# Mutating a nanobody against the ATP synthase epsilon chain

The target was the ATP synthase epsilon chain from Alphaproteobacteria.

Target sequence: MSDTTNLEIVTPSMVLVSEPVEMVVVPGADGQIGALPRHSKVMSTLDRGIVNIYNDSKISSRVMIDGGIVEINENSVVILAERAEKLDKVNKQILEEKLLDLKAQQNDTDPNISSLAAKNSSFLSAVLENIE

Starting nanobody, numbered sequentially along the chain: EVQLVESGGGLVQPGGSLRLSCAASGYTVSDWSTGWYRQAPGKGREFVAAIYFPGTIYYADSVKGRFTISRDNSKNTVYLQMNSLRAEDTAVYYCAASRGFRIDTGYWGQGTQVTVSS

Predicted structure:
Amino acid sequence: MSDTTNLEIVTPSMVLVSEPVEMVVVPGADGQIGALPRHSKVMSTLDRGIVNIYNDSKISSRVMIDGGIVEINENSVVILAERAEKLDKVNKQILEEKLLDLKAQQNDTDPNISSLAAKNSSFLSAVLENIE
Amino acid sequence: EVQLVESGGGLVQPGGSLRLSCAASGYTVSDWSTGWYRQAPGKGREFVAAIYFPGTIYYADSVKGRFTISRDNSKNTVYLQMNSLRAEDTAVYYCAASRGFRIDTGYWGQGTQVTVSS
């Protein structure tokens, strides 16, 4: 008998994570929330931060999110995030090149383009700061 | 039975506007997540906008600032207001809905064509 809960981390365009986990810790707006199997039902907004995924009594993977919502039930945890990036599987050089492109877009005369580029580059900078 | 019926598509000039409607039956739009997706010829289906069951709204980067998703609970309808339309917005637009955050695994409408051409 496995003591796990089903974790999904989704963005509007894709499912980033779908797997059973022993525990997940999420950056709730009022503090970190640890979700274990048979957790009581909770829904909370999330801050930008790291989702820590635990297996074998240790962090097995980490996902950076840019805010969102978590729904925790007795057998599942579902995280909806506008932006998300797996920290354990990124190519740093590719992300650095993407960041340069985003920073150039911040100079665009269209305020919708420049504002969005600023938000995306802020998130990607946070991702790069947390890669090991 | 859950059904979604899109309407409001058509031919419009660049810079123009359209409002798409997704009339829902078999569920209450305020209790479910509803989203708009689009598919241009020869392309994969892409996310456009969604309003999720808690009320959170996300847009694709390509439409942010130009498109607005909303819902009217009294008419059980979700709208997509599309302003400043561009040629690259030409696609079949689909609404979809689910009880959770994974809208793509839920119910889909038949689609409405939007064509932006001078």

Every structure and binding effect described here was predicted by computation, and none was measured.

Round 1. The mutation p.Thr56Tyr replaced a small CDR2 residue that rested against Ile69, on a strand of the target. Edited this way, the binder was predicted to bind far less strongly than the starting design, which remained the current lead. No reliable docked arrangement emerged, so there were no new contacts to read. A long, rigid phenol may simply have needed more room than the threonine's place offered.

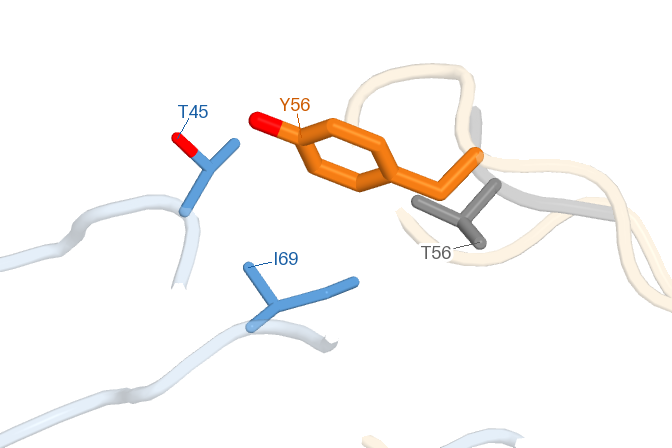
Close-up of p.Thr56Tyr, with the old side chain in gray, the new one in orange and target residues Thr45 and Ile69 in blue. The close-ups each come from a single predicted structure, whose polar contacts are dashed; the description keeps to bonds found in a majority of the models.

Round 2. The binder's Tyr52, also in CDR2, lay against the target's Leu80. With p.Tyr52Leu, predicted binding was much worse, and the mutation was dropped. The variant could not be placed on the target with any confidence. Leucine is a reasonable partner for another leucine, so the result suggested that tyrosine supplied more than hydrophobicity, perhaps a flat ring that also supported the neighbouring binder residues.

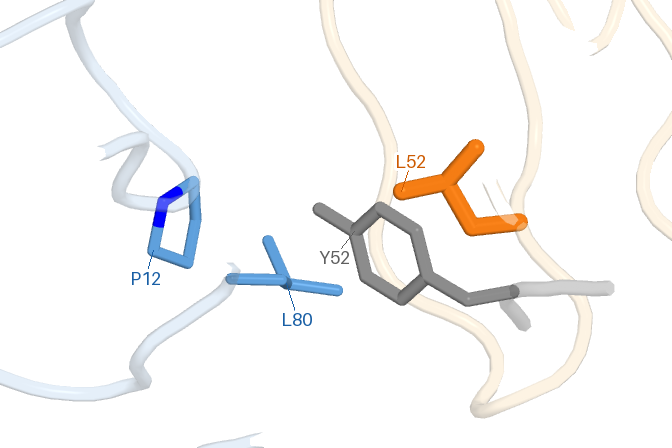
Close-up of p.Tyr52Leu with target residues Pro12 and Leu80.

Round 3. The mutation p.Thr56Ile returned to the threonine that sat on the target's Ile69. Afterwards the binder was expected to hold on about as tightly as the current lead, and threonine stayed. The isoleucine kept the Ile69 contact. Both side chains are compact and branch at the beta carbon, so that shape probably mattered more than the threonine hydroxyl.

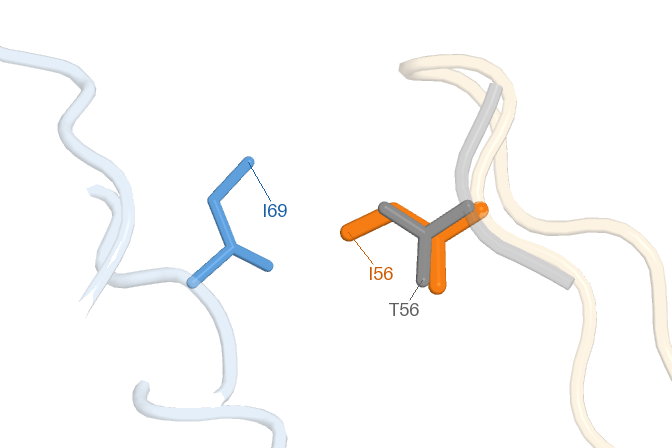
Close-up of p.Thr56Ile with target residue Ile69.

Round 4. In CDR2, p.Phe53His changed a ring that leaned on the target's Met43. This binder was predicted to bind more strongly, and it became the current lead. The histidine still met Met43, so the contacts alone did not explain the gain. One possibility was that a smaller, more polar ring suited a spot with the target's acidic Glu71 nearby, while still offering the methionine a flat face.

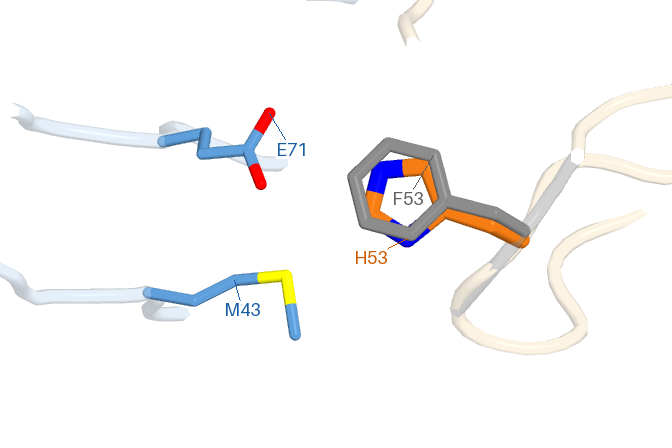
Close-up of p.Phe53His with target residues Met43 and Glu71.

Round 5. In the current lead, Phe101 of CDR3 covered the target's Ile69, Glu71, Val78 and Leu80, a largely hydrophobic patch of strand surface. When p.Phe101Met was made, modelled binding became far worse, so phenylalanine was retained. Methionine reached Ile69 and Leu80 but no longer Glu71 or Val78. Its slender, flexible chain probably covered too little of the patch and paid more to be held in one conformation.

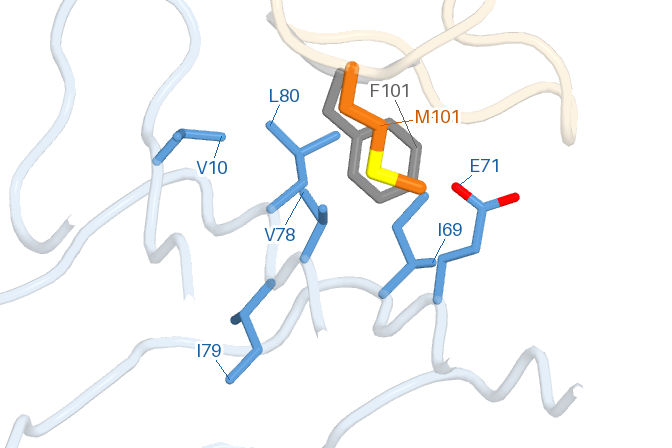
Close-up of p.Phe101Met with target residues including Ile69, Glu71, Val78 and Leu80.

Round 6. The mutation p.Thr56Gly removed the binder side chain that touched the target's Ile69. The predicted grip was far looser than that of the current lead, and the variant was set aside. It yielded no trustworthy model of the complex. Glycine would leave Ile69 less covered and give CDR2 more backbone freedom. Taken with the tyrosine result, this suggested that the position needed some bulk, but only a limited amount.

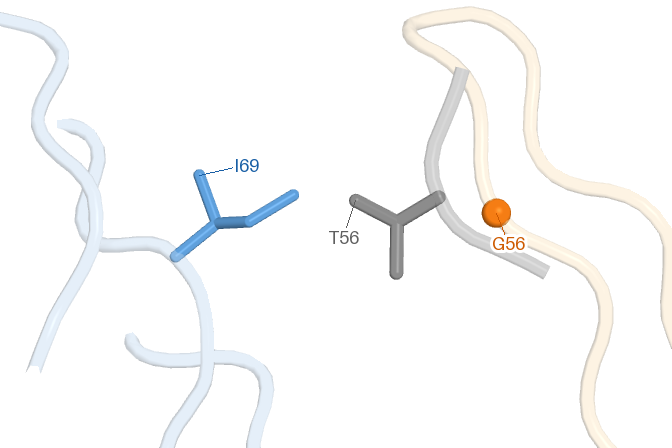
Close-up of p.Thr56Gly with target residue Ile69.

Round 7. With p.Phe101Ile, a branched aliphatic residue replaced the CDR3 ring that spanned the target's Ile69, Glu71, Val78 and Leu80. The edited binder was computed to bind less strongly and was not carried forward. Isoleucine kept Ile69, Glu71 and Val78 but missed Leu80. The surroundings shifted too: the binder's Tyr52 picked up Ile69, its Arg102 exchanged Val15 for Val78, and its His53 came off Met43. Branching so close to the backbone may have limited the side chain's reach and forced its neighbours to resettle.

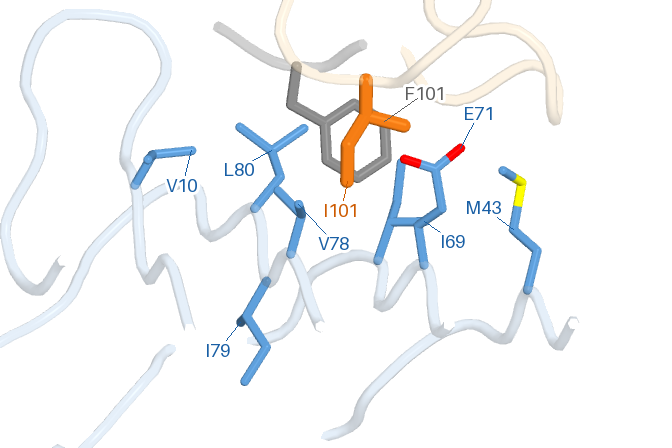
Close-up of p.Phe101Ile with target residues including Met43, Ile69, Glu71, Val78 and Leu80.

Round 8. Pro54 in the binder's CDR2 nestled against the target's Met43 and Ile69. Once p.Pro54Phe was made, the binder was predicted to bind worse, and proline stayed. The phenylalanine touched the same target residues, while the adjacent His53 lost Met43. The larger hydrophobic ring thus found no new partner and may have fitted awkwardly, although the contacts did not settle the cause.

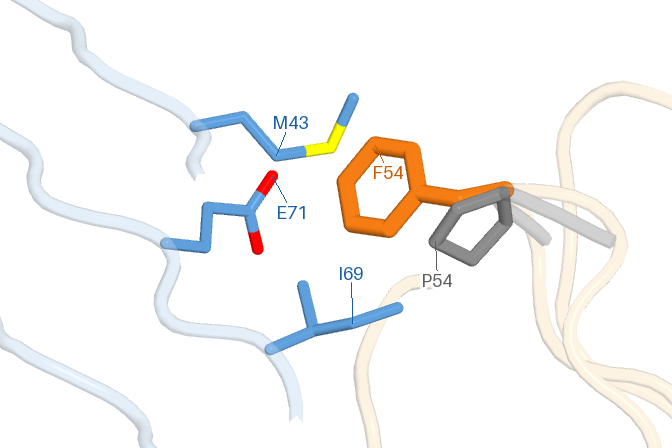
Close-up of p.Pro54Phe with target residues Met43, Ile69 and Glu71.

Round 9. The mutation p.Tyr52Gly stripped away the CDR2 ring that lay on the target's Leu80. In the prediction, the binder then held on much more loosely than the current lead, which was kept. It docked in a different arrangement, where Gly52 had no consistent partner on the target. The move suggested that the tyrosine helped fix how the whole nanobody sat, beyond making its own contact.

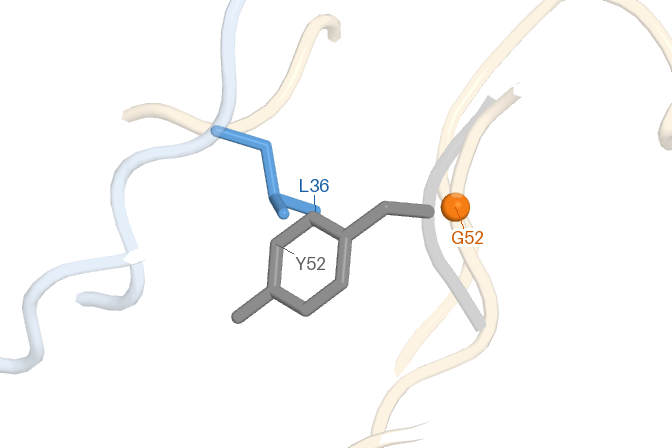
Close-up of p.Tyr52Gly with target residue Leu36, the earlier binder superposed on the variant's pose.

Round 10. The mutation p.Thr56Asp put a negative charge where the binder's threonine met the target's Ile69. So edited, the binder was expected to bind far less strongly, and the change was discarded. No dependable binding mode was found. Aspartate is close to threonine in size, but it lacks the beta branch and its methyl group. Stripping water from a carboxylate beside an isoleucine would probably be costly as well.

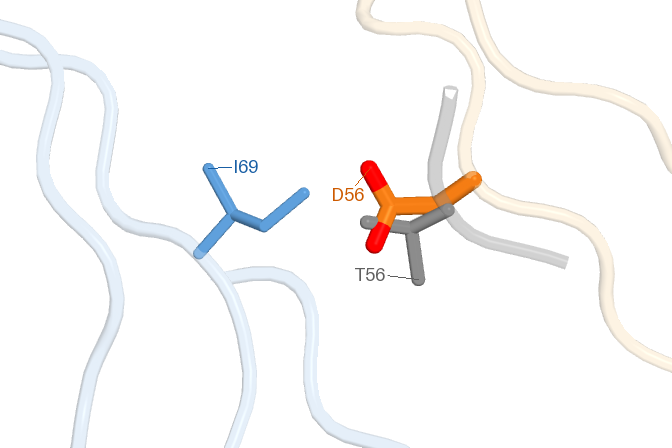
Close-up of p.Thr56Asp with target residue Ile69.

Round 11. In p.Tyr52Arg, a long cationic side chain took the place of the binder's ring on target Leu80. Predicted binding was far worse, and tyrosine was kept. The nanobody again settled differently, with Arg52 hydrogen-bonded to the backbone of the target's Asp3 and lying against its Leu36. These contacts belonged to another docking arrangement and were no addition to the original interface. A flexible, charged residue was presumably a poor substitute for a ring beside Leu80.

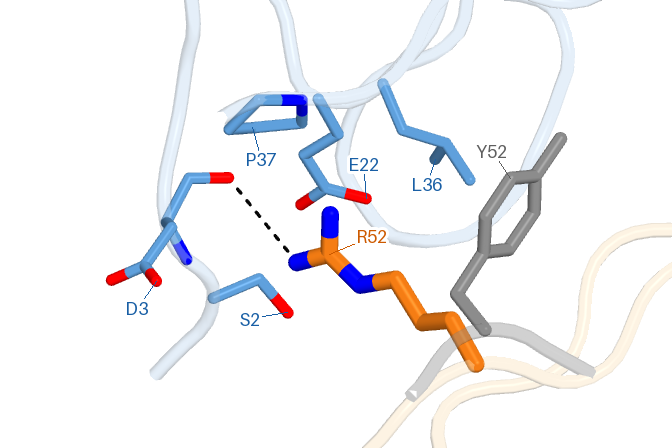
Close-up of p.Tyr52Arg with target residues including Asp3 and Leu36, the earlier binder superposed on the variant's pose.

Round 12. The mutation p.Phe101Leu again altered the CDR3 residue that covered the target's Ile69, Glu71, Val78 and Leu80. The binder was now predicted to hold on more tightly, and this variant, carrying His53 and Leu101, became the current lead. Leucine preserved the whole footprint of the phenylalanine, although the neighbouring Arg102 lost the target's Val15. Like phenylalanine, leucine branches at the gamma carbon, which may be why it spanned the patch when methionine and isoleucine did not. Its advantage over the ring was not evident from the contacts, but a smaller side chain may have seated more comfortably.

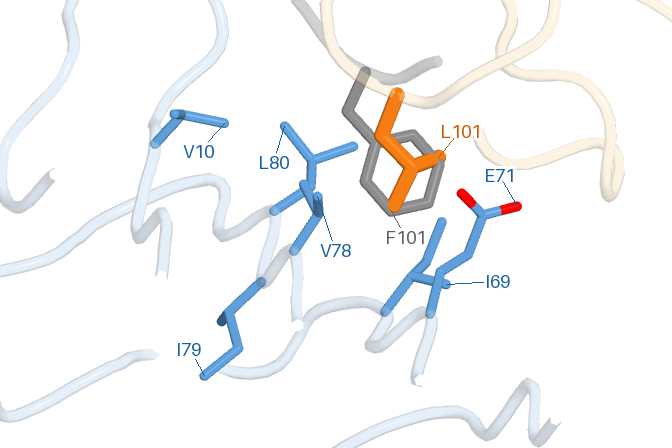
Close-up of p.Phe101Leu with target residues including Ile69, Glu71, Val78 and Leu80.

Round 13. The binder's Tyr58, in CDR2, stretched across the target's Pro12, Leu80, Ala81 and Glu82, where strand gave way to loop. With p.Tyr58Leu, it was modelled as binding less strongly, and the mutation was not adopted. Leucine retained only Leu80. In the binder's framework, Lys64 lost the target's helical Leu116, and Asp61 came close to the like-charged Glu82. The shorter side chain apparently could not bridge this broad surface, and the nearby framework seemed to sit less well as a result.

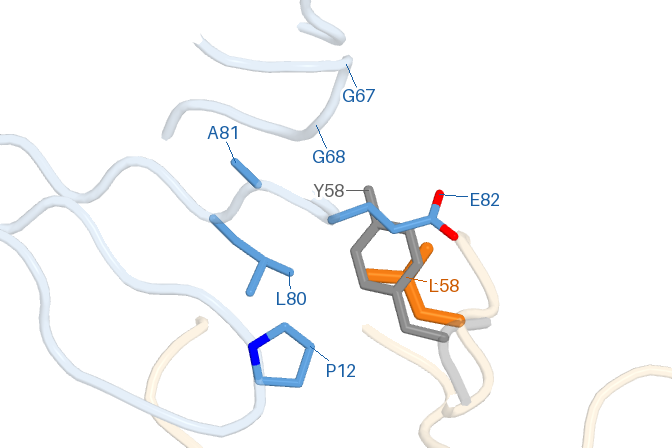
Close-up of p.Tyr58Leu with target residues including Pro12, Leu80, Ala81 and Glu82.

Round 14. The mutation p.Tyr58Asn placed a short amide where the binder's tyrosine lay over target Pro12, Leu80, Ala81 and Glu82. This was predicted to make binding much worse, so the current lead stood. The complex could not be modelled convincingly. Asparagine lacks both the reach of tyrosine and the nonpolar surface that let leucine stay on Leu80, which could account for the steeper decline.

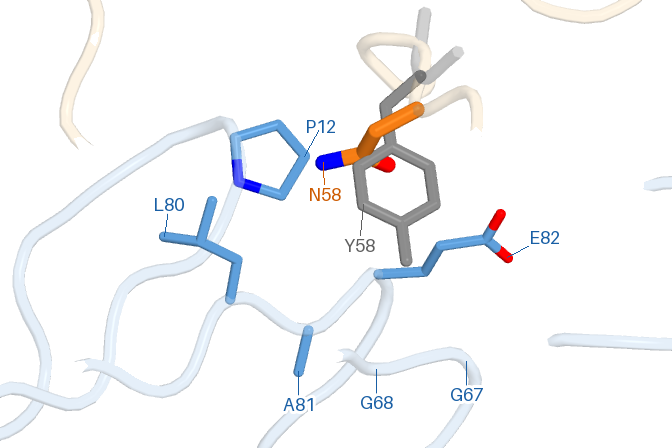
Close-up of p.Tyr58Asn with target residues including Pro12, Leu80, Ala81 and Glu82.

Round 15. Gly100 in the binder's CDR3 only grazed the target's Glu71. After p.Gly100Pro, the computed hold was far looser than the current lead's, and glycine stayed. The variant had no well-defined position on the target. With so little direct contact to lose, the likelier cause lay in the backbone. Glycine allows angles that proline forbids, and the loop may have needed them to present Leu101 and Arg102.

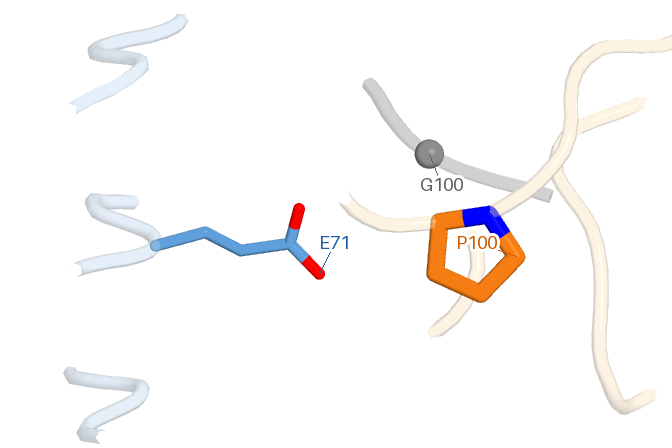
Close-up of p.Gly100Pro with target residue Glu71, the variant superposed on the earlier design's pose.

Round 16. The mutation p.Tyr52Trp enlarged the CDR2 ring that rested on the target's Leu80. With this edit the binder was predicted to bind far less strongly, and it was rejected. Once more there was no credible docked model. Aromatic character was evidently not enough, and the indole may have been too wide. Since leucine, glycine and arginine had also fared badly, the site appeared to favor the particular size and shape of tyrosine.

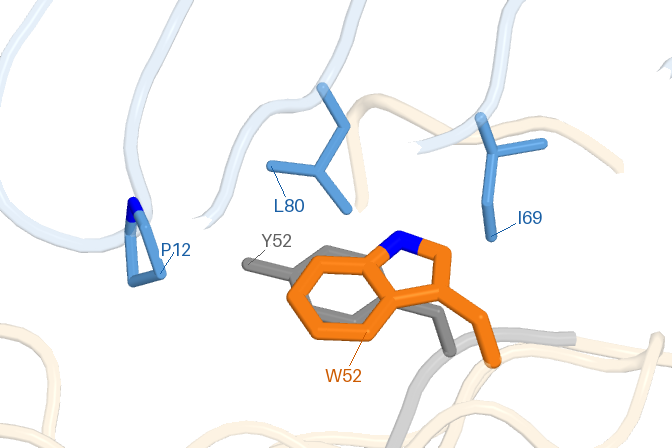
Close-up of p.Tyr52Trp with target residues Pro12, Ile69 and Leu80.

Round 17. The mutation p.Tyr59Asp changed a CDR2 residue that made no lasting contact with the target. The binder was expected to bind about equally well, and the current lead was unchanged. The aspartate came near the target's Glu82, pairing like charges without an evident penalty. The position probably lay far enough toward the edge of the interface for water to screen the repulsion, in contrast to the closely engaged Tyr58 next door.

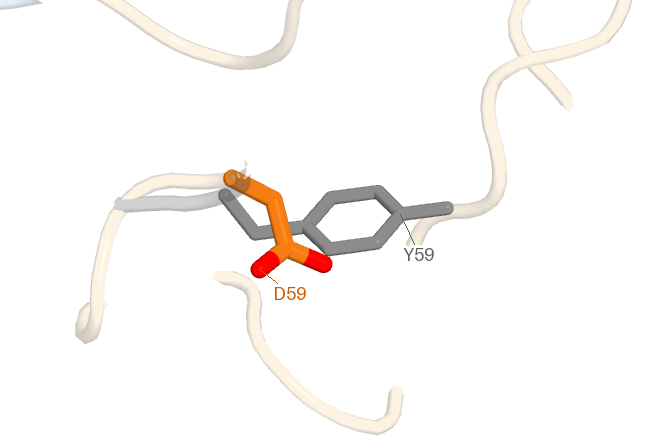
Close-up of p.Tyr59Asp, with no target residue near enough to be drawn.

Round 18. With p.Pro54His, an imidazole replaced the binder's proline against target Met43 and Ile69. The predicted hold was about as tight as that of the current lead, and proline was kept. His54 touched only Ile69, while the binder's His53 lost Met43 and its Thr56 lost Ile69. The contacts did not explain why these losses cost so little. They did show that proline was replaceable, and that separating His53 from Met43 was unlikely to be the whole reason phenylalanine had done worse here.

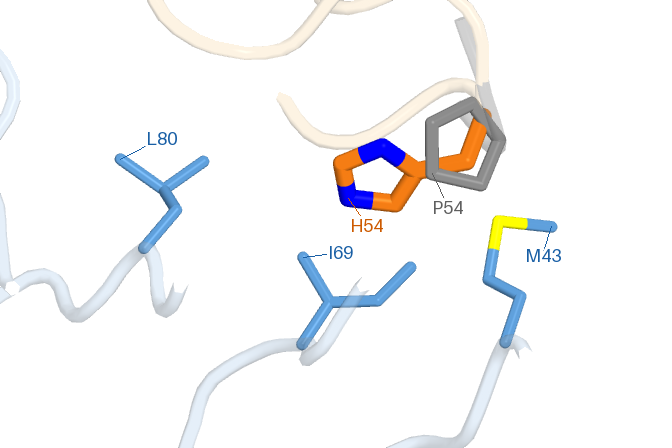
Close-up of p.Pro54His with target residues Met43, Ile69 and Leu80.

The best design overall came from round 12. It carried p.Phe53His and p.Phe101Leu, and was predicted to bind better than the starting nanobody, with moderate confidence in the modelled interface. In that model the binder's His53 lay on the target's Met43 and also formed a hydrogen bond to Glu71, which fitted the idea that a polar ring suited this spot.

Final sequence: EVQLVESGGGLVQPGGSLRLSCAASGYTVSDWSTGWYRQAPGKGREFVAAIYHPGTIYYADSVKGRFTISRDNSKNTVYLQMNSLRAEDTAVYYCAASRGLRIDTGYWGQGTQVTVSS

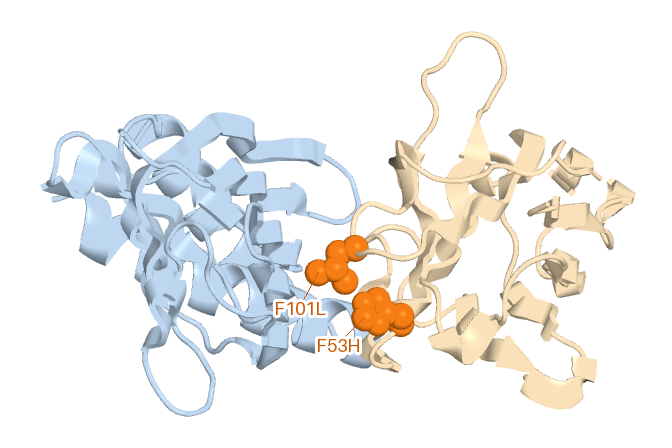
The whole final complex, with the target in pale blue, the binder in pale orange and the side chains that differ from the start as orange spheres.

Several contacts in the final model were never probed by mutation, so their importance remained unknown. The binder's Phe47 rested on the target's Pro12 and Ser13, and its Arg102 lay on Val10 and formed a salt bridge with Glu8. Its Asp61 and Lys64 met the target's Leu116, with Lys64 also pairing with Glu82 despite the like-charged Arg83 nearby.

What the predictions favored above all was well-fitted cover for the target's hydrophobic strand surface around Ile69, Val78 and Leu80. On the binder, that meant tyrosine at 52 against Leu80, tyrosine at 58 reaching from Pro12 to Glu82, and a gamma-branched hydrophobic residue at 101, with leucine ahead of phenylalanine. They also favored a compact, beta-branched threonine or isoleucine at 56 against Ile69, and histidine at 53 beside Met43 and Glu71. Position 54 accepted proline or histidine, and position 59 tolerated a negative charge. The changes to avoid, by the same predictions, were replacing either key tyrosine, putting a large ring, glycine or aspartate at 56, using phenylalanine at 54, choosing methionine or isoleucine at 101, and stiffening Gly100 with proline.